# Mutating a minibinder against a Segatella copri metallo-endopeptidase

The starting design, a helical minibinder of 65 residues, had no confident pose on its target, an ImmA/IrrE family metallo-endopeptidase from Segatella copri. All structures and binding outcomes here were computed, not measured.

Target sequence, possibly a single domain: MEKLEYIPGDLVFHYIPKTTIKKYVKVYVCSTNNALSLEDMDGKLYDYIGVLYPIPLTPDILEKNEWKKLYEKFFEKNVNDIRLTIEFSENIYVAINRIFIMEIHYIHELQHLLFGLGLNSEMEV

Starting binder: MKSPKEILEILLEGLQELIKRKGEDEPFSKMAQRVHDSISEAIDELTDSEIILMIKAVYQMYLKN

Here is the predicted structure of the unmutated complex.
């Protein structure tokens, strides 16, 4: 069964129709009609058509987003009194204050967690 | 009114029910069982603000279902 649909702010890959090119985009909602669209990294808007793919979460992406590398494949971000950790092993394991809470694979899953915790969920690629 | 800890305990019970409904061998169920065990092991040592964070995290698992 498929997971929740992508929501505004999610970072995903978009395959451009009739090409093999995939492009980083952010899901965008038009405020006047609630239609979904896509915003590329230059701010250009595209219709919500074609195929969207999840973006694998990687150590490089975490470092670009202010996560601190503590050990090989082990990252930390402290926000207020919340200590988040991510470990890259056979899977990607997420903990809050050293308590394992979920396994993820993709950037948008981390964004959803951050949003659900009331934290800034904006991320860069 | 229920305390944050009582609320979290109810959610953990619900997670066990969801595991039974989906089947213990499902990838989601294995992750959920691990989360349940991790939180259950720590719950008596958590502060109220940590318990609230755990409630939010478990709720996210329900949403991903």
């Amino acid at each position: 069964m498929e997971k929740l649909e992508y929501i505004p702010g999610d970072l995903v890959f978009h395959y451009i129709p009739k090409t093999t090119i995939k492009k980083y985009v952010k899901v965008y909602v038009c405020s006047t009609n609630n239609a979904l669209s896509l915003e590329d990294m230059d701010g250009k808007l595209y219709d919500y058509i074609g195929v969207l793919y999840p973006i694998p979460l990687t150590p490089d992406i975490l470092e670009k987003n202010e996560w601190k590398k503590l050990y090989e494949k082990f990252f930390e971000k402290n926000v207020n009194d919340i200590r988040l950790t991510i470990e890259f092993s056979e899977n990607i394991y997420v903990a809050i204050n050293r308590i394992f809470i979920m396994e993820i694979h993709y950037i948008h899953e981390l964004q959803h967690l951050l949003f659900g915790l009331g934290l800034n969920s904006e991320m860069e690629v | 009114m229920k305390s944050p800890k009582e609320i979290l305990e109810i959610l953990l019970e619900g997670l066990q029910e969801l595991i039974k409904r989906k089947g213990e061998d499902e990838p989601f169920s294995k992750m959920a069982q691990r989360v349940h065990d991790s939180i259950s092991e720590a719950i008596d040592e958590l502060t109220d603000s940590e318990i609230i964070l755990m409630i939010k995290a478990v709720y996210q698992m329900y949403l991903k279902n």

Each candidate was built on, and compared with, the template, meaning the best design up to that point. Mutations always refer to the binder.

## I39V

Ile39, in helix 2, had no reliable contacts in the unplaced starting design. In the presence of I39V, predicted binding appeared unaffected, and the template stayed. The shorter Val39 only grazed target Ile99.

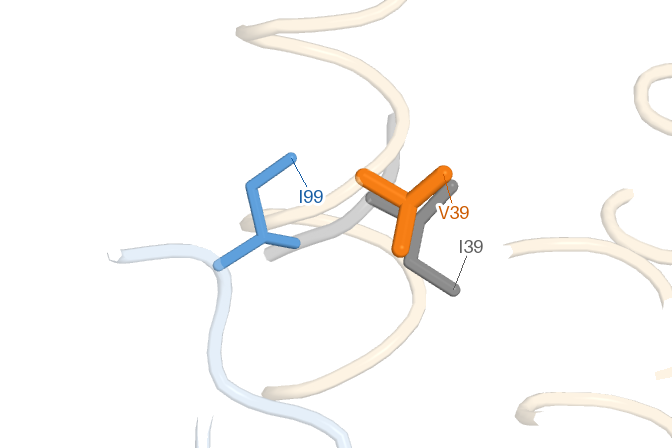
I39V beside target Ile99, with the old side chain gray, the new one orange and target residues blue. These views use one predicted model apiece and draw its polar contacts as dashes; the text follows the consensus of the predictions, so the two can differ.

## K56L

Lys56, in helix 3, likewise had no defined partner. Versus the template, K56L was predicted to bind about equally well and was not kept. Trading charge for a hydrophobic side chain left the pose uncertain.

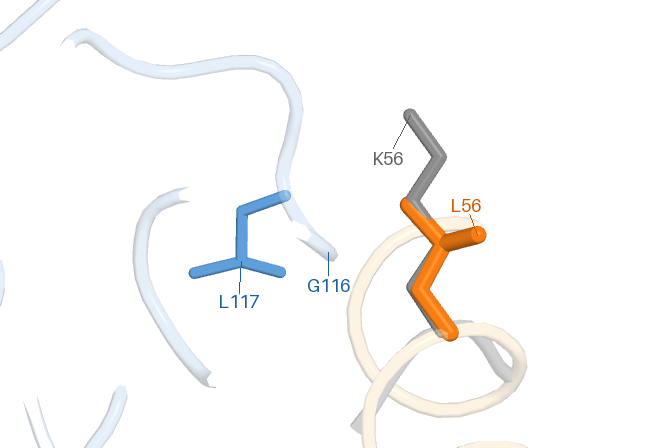
K56L with target Gly116 and Leu117.

## M31R and E50T

Neither Met31 in helix 2 nor Glu50 in helix 3 had assignable contacts. The pair was flagged for a possible affinity loss and dropped. The pose remained unresolved, so contacts offered no explanation.

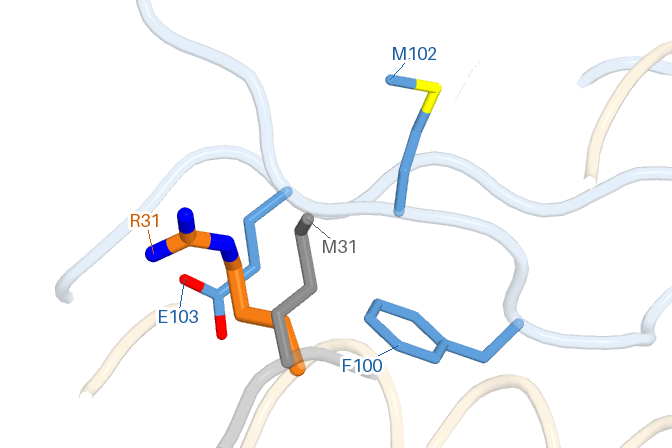
M31R with target Phe100, Met102 and Glu103.

## V35S, I39V and M61Q

Val35 and Ile39 in helix 2 and Met61 in helix 3 had no established partners. With these mutations, predicted binding appeared enhanced, and the candidate became the template.

Ser35 packed against target Phe100 and Ile101 and hydrogen-bonded to their backbone, while Val39 met target Ile99 and Gln61 met target Met102. A small hydroxyl side chain can reach a strand's backbone and bond to it, which may have anchored the helix. I39V alone had changed little, but the contributions were not separated.

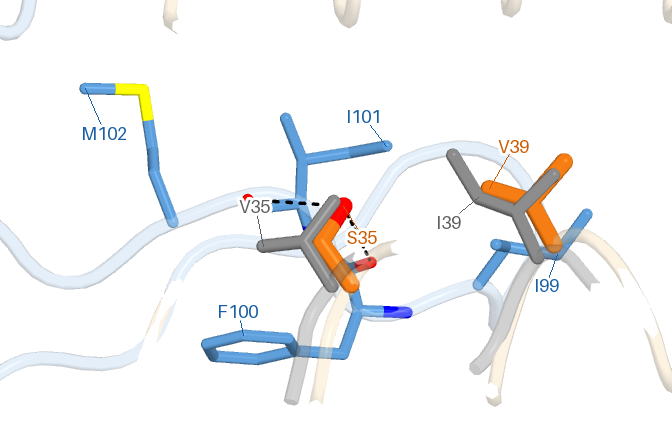
V35S and I39V with target Ile99, Phe100, Ile101 and Met102.

## Q60S

Gln60, in helix 3, rested against target Gly116. Versus the template, Q60S was predicted to be a far stronger binder, and it was carried forward.

Ser60 only brushed Gly116. Binder Gln61 gained packing on target Leu113, while binder Met31 lost target Phe100. The shorter side chain perhaps let helix 3 settle more comfortably against the target helix.

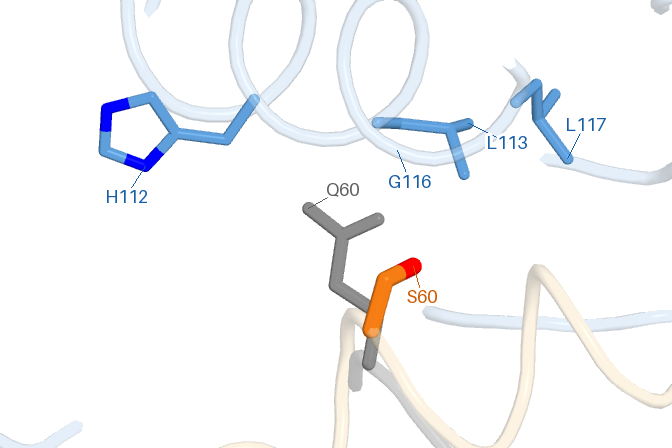
Q60S with target His112, Leu113, Gly116 and Leu117.

## E26N, S60P and Q61M

Glu26, in a loop, made no stable contact; Ser60 brushed target Gly116, and Gln61 packed on target Met102 and Leu113. The flag was for a large predicted affinity loss, so the template stood.

Asn26 and Pro60 made no lasting contact and Met61 kept only Met102, although binder Met31 regained target Phe100. Proline may have distorted helix 3, but its effect was not isolated.

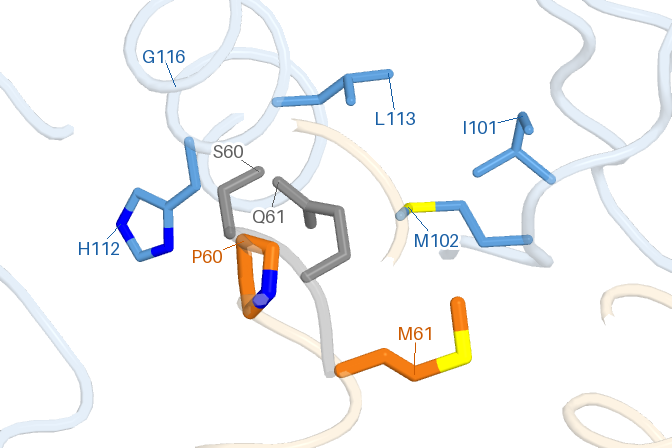
Q61M and S60P with target Ile101, Met102, His112, Leu113 and Gly116.

## K30L, M31F and S35V

In helix 2, Lys30 had no steady partner, Met31 packed on target Met102 and Glu103, and Ser35 lay against target Phe100 and Ile101, bonding to the latter's backbone. With these mutations, predicted binding appeared greatly diminished, and they were discarded.

The binder adopted another pose, where none of the new residues held the target. Valine's missing hydroxyl and phenylalanine's rigid bulk were both plausible causes.

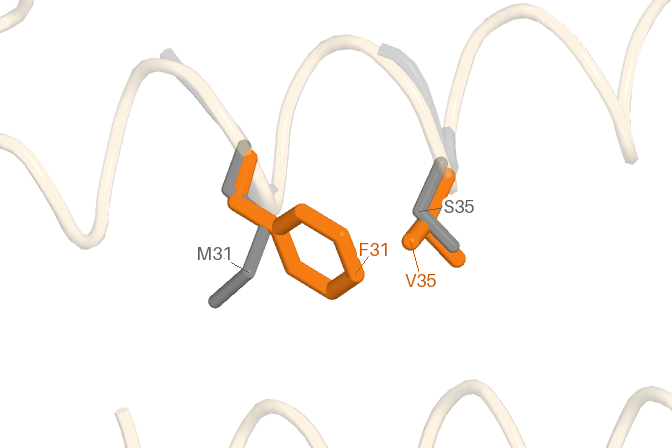
M31F and S35V, with the template overlaid on the candidate's pose and no target residue near enough to draw.

## M54A

Met54, in helix 3, packed against target Ile96, Ile99 and Ile101. Versus the template, M54A was predicted to be the weaker binder and was set aside.

The pose changed, and Ala54 had no stable contact. A lone methyl group probably could not cover the isoleucine patch that the long, flexible methionine had filled.

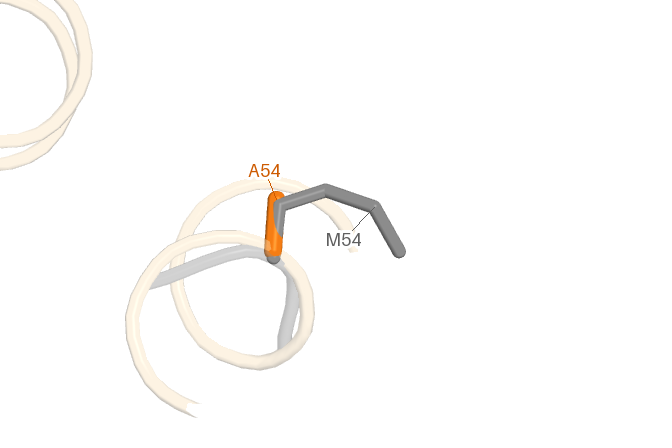
M54A, with the template overlaid on the candidate's pose and no target residue near enough to draw.

## M31R

Met31 lay against target Met102 and Glu103. Tried alone, M31R was flagged for a large predicted affinity loss and was not retained.

Arg31 kept only Glu103, and the pose shifted: binder Ser35 lost its packing on target Phe100 and Ile101, and binder Ala57 lost Ile101. Despite the nearby acid, this position seemed to prefer methionine's flexible, nonpolar chain to a positive charge.

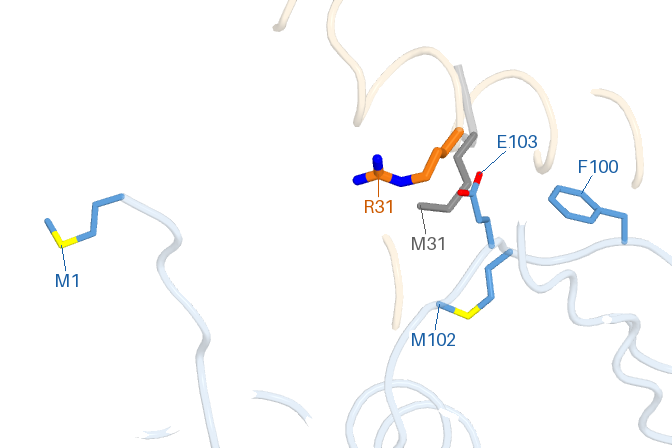
M31R with target Met1, Phe100, Met102 and Glu103.

## S38A, L46H and E50I

Ser38, in helix 2, packed on target Phe100 and bonded to its backbone. Loop residue Leu46 packed on target Ile99, and Glu50 grazed target Asn97. With these mutations, predicted binding appeared sharply diminished, leaving the template in place.

The binder sat differently, with none of the replacements in steady contact. Removing a hydroxyl and putting polar histidine against isoleucine could each have contributed.

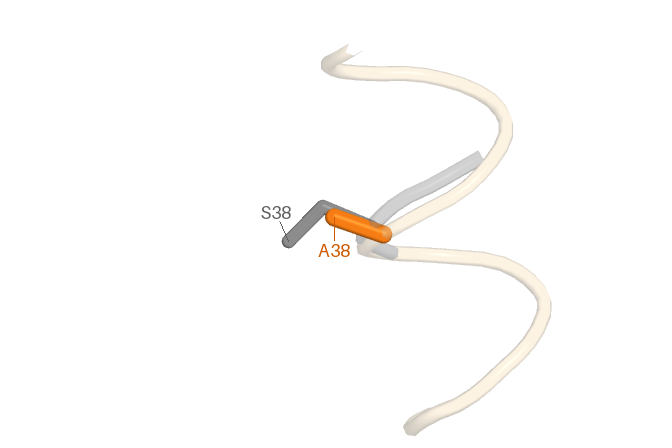
S38A, with the template overlaid on the candidate's pose and no target residue near enough to draw.

## S35P and L46F

Ser35 engaged target Phe100 and Ile101, including the Ile101 backbone, and Leu46 touched target Ile99. Versus the template, this variant was predicted to be far weaker, and it went no further.

No reliable pose emerged. Proline lacks the hydroxyl and tends to break helices, though the larger Phe46 may also have fitted poorly.

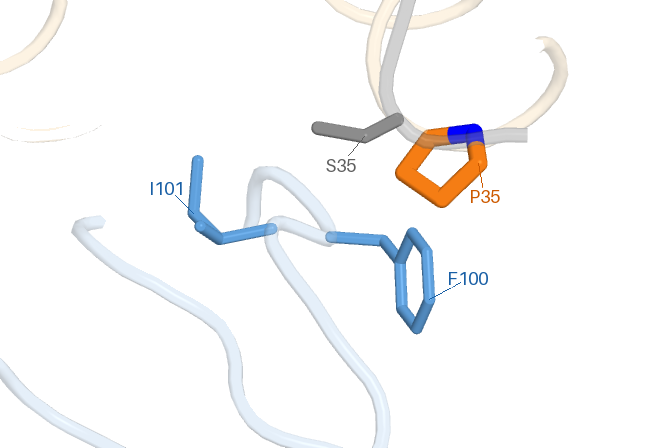
S35P with target Phe100 and Ile101, the candidate overlaid on the template's pose.

## G14A and E45S

Neither Gly14 in helix 1 nor Glu45 in helix 2 contacted the target steadily. The pair was flagged for a possible affinity gain and became the template.

Both positions stayed off the interface. Elsewhere, binder Gln61 gained a hydrogen bond to the backbone of target His112, and binder Arg34 lost target Tyr93. Alanine favors helices more than glycine does and may have steadied the fold, but neither mutation was tested alone.

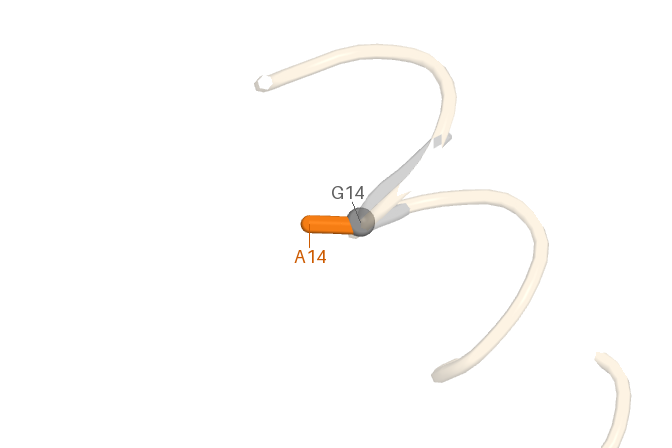
G14A, with no target residue near enough to draw.

## A42D, L53G and Q61D

Ala42, in helix 2, packed on target Ile99, and Leu53, in helix 3, on target Ile82. Gln61 touched target Met102 and Leu113 and bonded to the His112 backbone. With these mutations, predicted binding appeared much diminished, and the template was unchanged.

The binder could no longer be placed with confidence. Charged aspartates beside hydrophobic residues, and a glycine that removed packing and loosened the helix, were all likely liabilities.

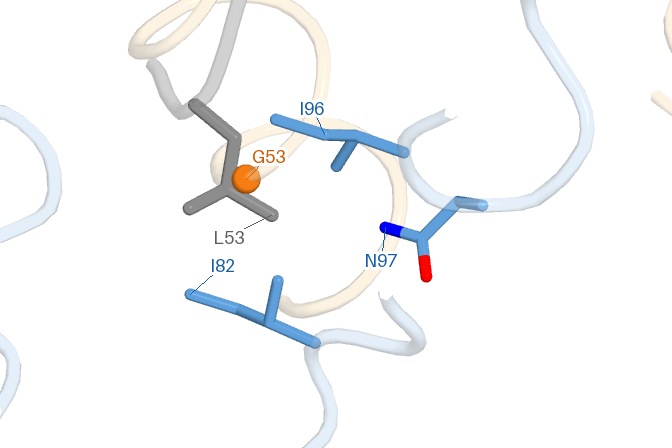
L53G with target Ile82, Ile96 and Asn97.

## R34T and K56R

Arg34, in helix 2, lay against target Phe100, and Lys56 against target Leu117. Versus the template, this variant was predicted to bind far more weakly and was dropped.

Thr34 and Arg56 kept the same partners, but binder Gln61 lost its bond to target His112. These modest contact changes did not clearly explain so large a decline.

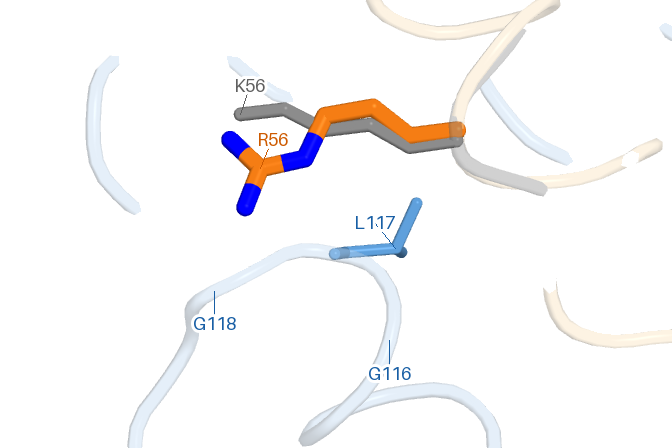
K56R with target Gly116, Leu117 and Gly118.

## R34M, S35V and Y62A

Arg34 packed on target Phe100, Ser35 packed on and bonded to target Phe100 and Ile101, and Tyr62, in helix 3, bonded to the Ile101 backbone. The flag was for a large predicted affinity loss, and the mutations were not kept.

The pose became uncertain. Losing the Ser35 and Tyr62 hydroxyls probably loosened the hold on the strand, though R34M could have contributed.

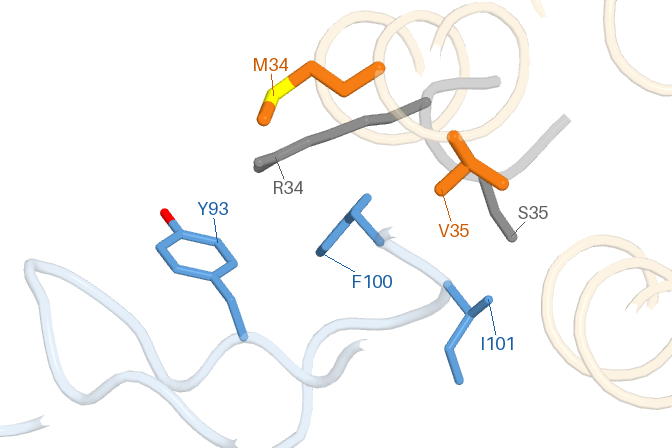
S35V and R34M with target Tyr93, Phe100 and Ile101.

## E17K

Glu17, in helix 1, had no stable target contact. In the presence of E17K, predicted binding appeared unaffected, so the template stayed. Lys17 also remained off the interface, presumably why the charge reversal was tolerated, while binder Arg34 regained target Tyr93.

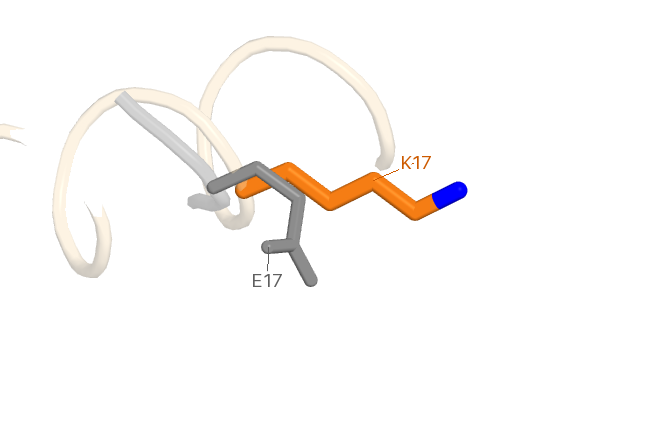
E17K, with no target residue near enough to draw.

## L53I

Leu53 packed against target Ile82. Versus the template, L53I was predicted to be an equally good binder and was not adopted.

Ile53 reached target Ile82 and Ile96. Binder Val39 gained target Ile99, while binder Met54 lost target Ile101. The similarly sized hydrophobic side chain seemed merely to redistribute packing.

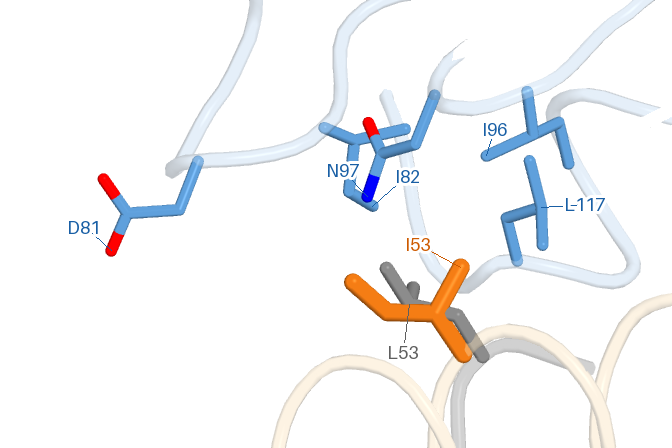
L53I with target Asp81, Ile82, Ile96, Asn97 and Leu117.

## The resulting design and what the target wants

The best design carried G14A, V35S, I39V, E45S, Q60S and M61Q. It had a confidently modelled interface and was predicted to bind far better than the start.

Final binder: MKSPKEILEILLEALQELIKRKGEDEPFSKMAQRSHDSVSEAIDSLTDSEIILMIKAVYSQYLKN

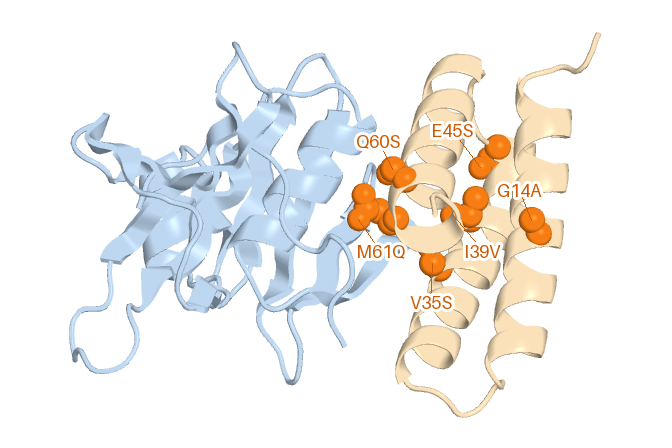
The final complex, with the target pale blue, the binder pale orange and side chains that differ from the start as orange spheres.

The predictions favored hydrogen bonds to the target's strand backbone, surrounded by hydrophobic packing. Binder Ser35 bonded to target Phe100 and Ile101, and binder Tyr62 to Ile101, with binder Arg34 and Ser38 also packed against Phe100. Target Ile82, Ile96, Ile99 and Ile101 were covered by the binder's nonpolar Ala42, Leu46, Leu53, Met54 and Ala57. Position 54 appeared to need a long side chain, position 53 accepted leucine or isoleucine, and position 31 favored methionine against target Met102 and Glu103.

Along the target helix, the predictions favored small serine at binder position 60, with Gln61 reaching target His112 and Leu113 and Lys56 resting on target Leu117. Binder Glu50 added a hydrogen bond to target Asn97.

The clearest things to avoid were arginine at 31 and alanine at 54. Mutation sets that replaced Ser35, put proline in the contact helices, or placed aspartate against hydrophobic residues were also disfavored, though individual effects there remained inferences.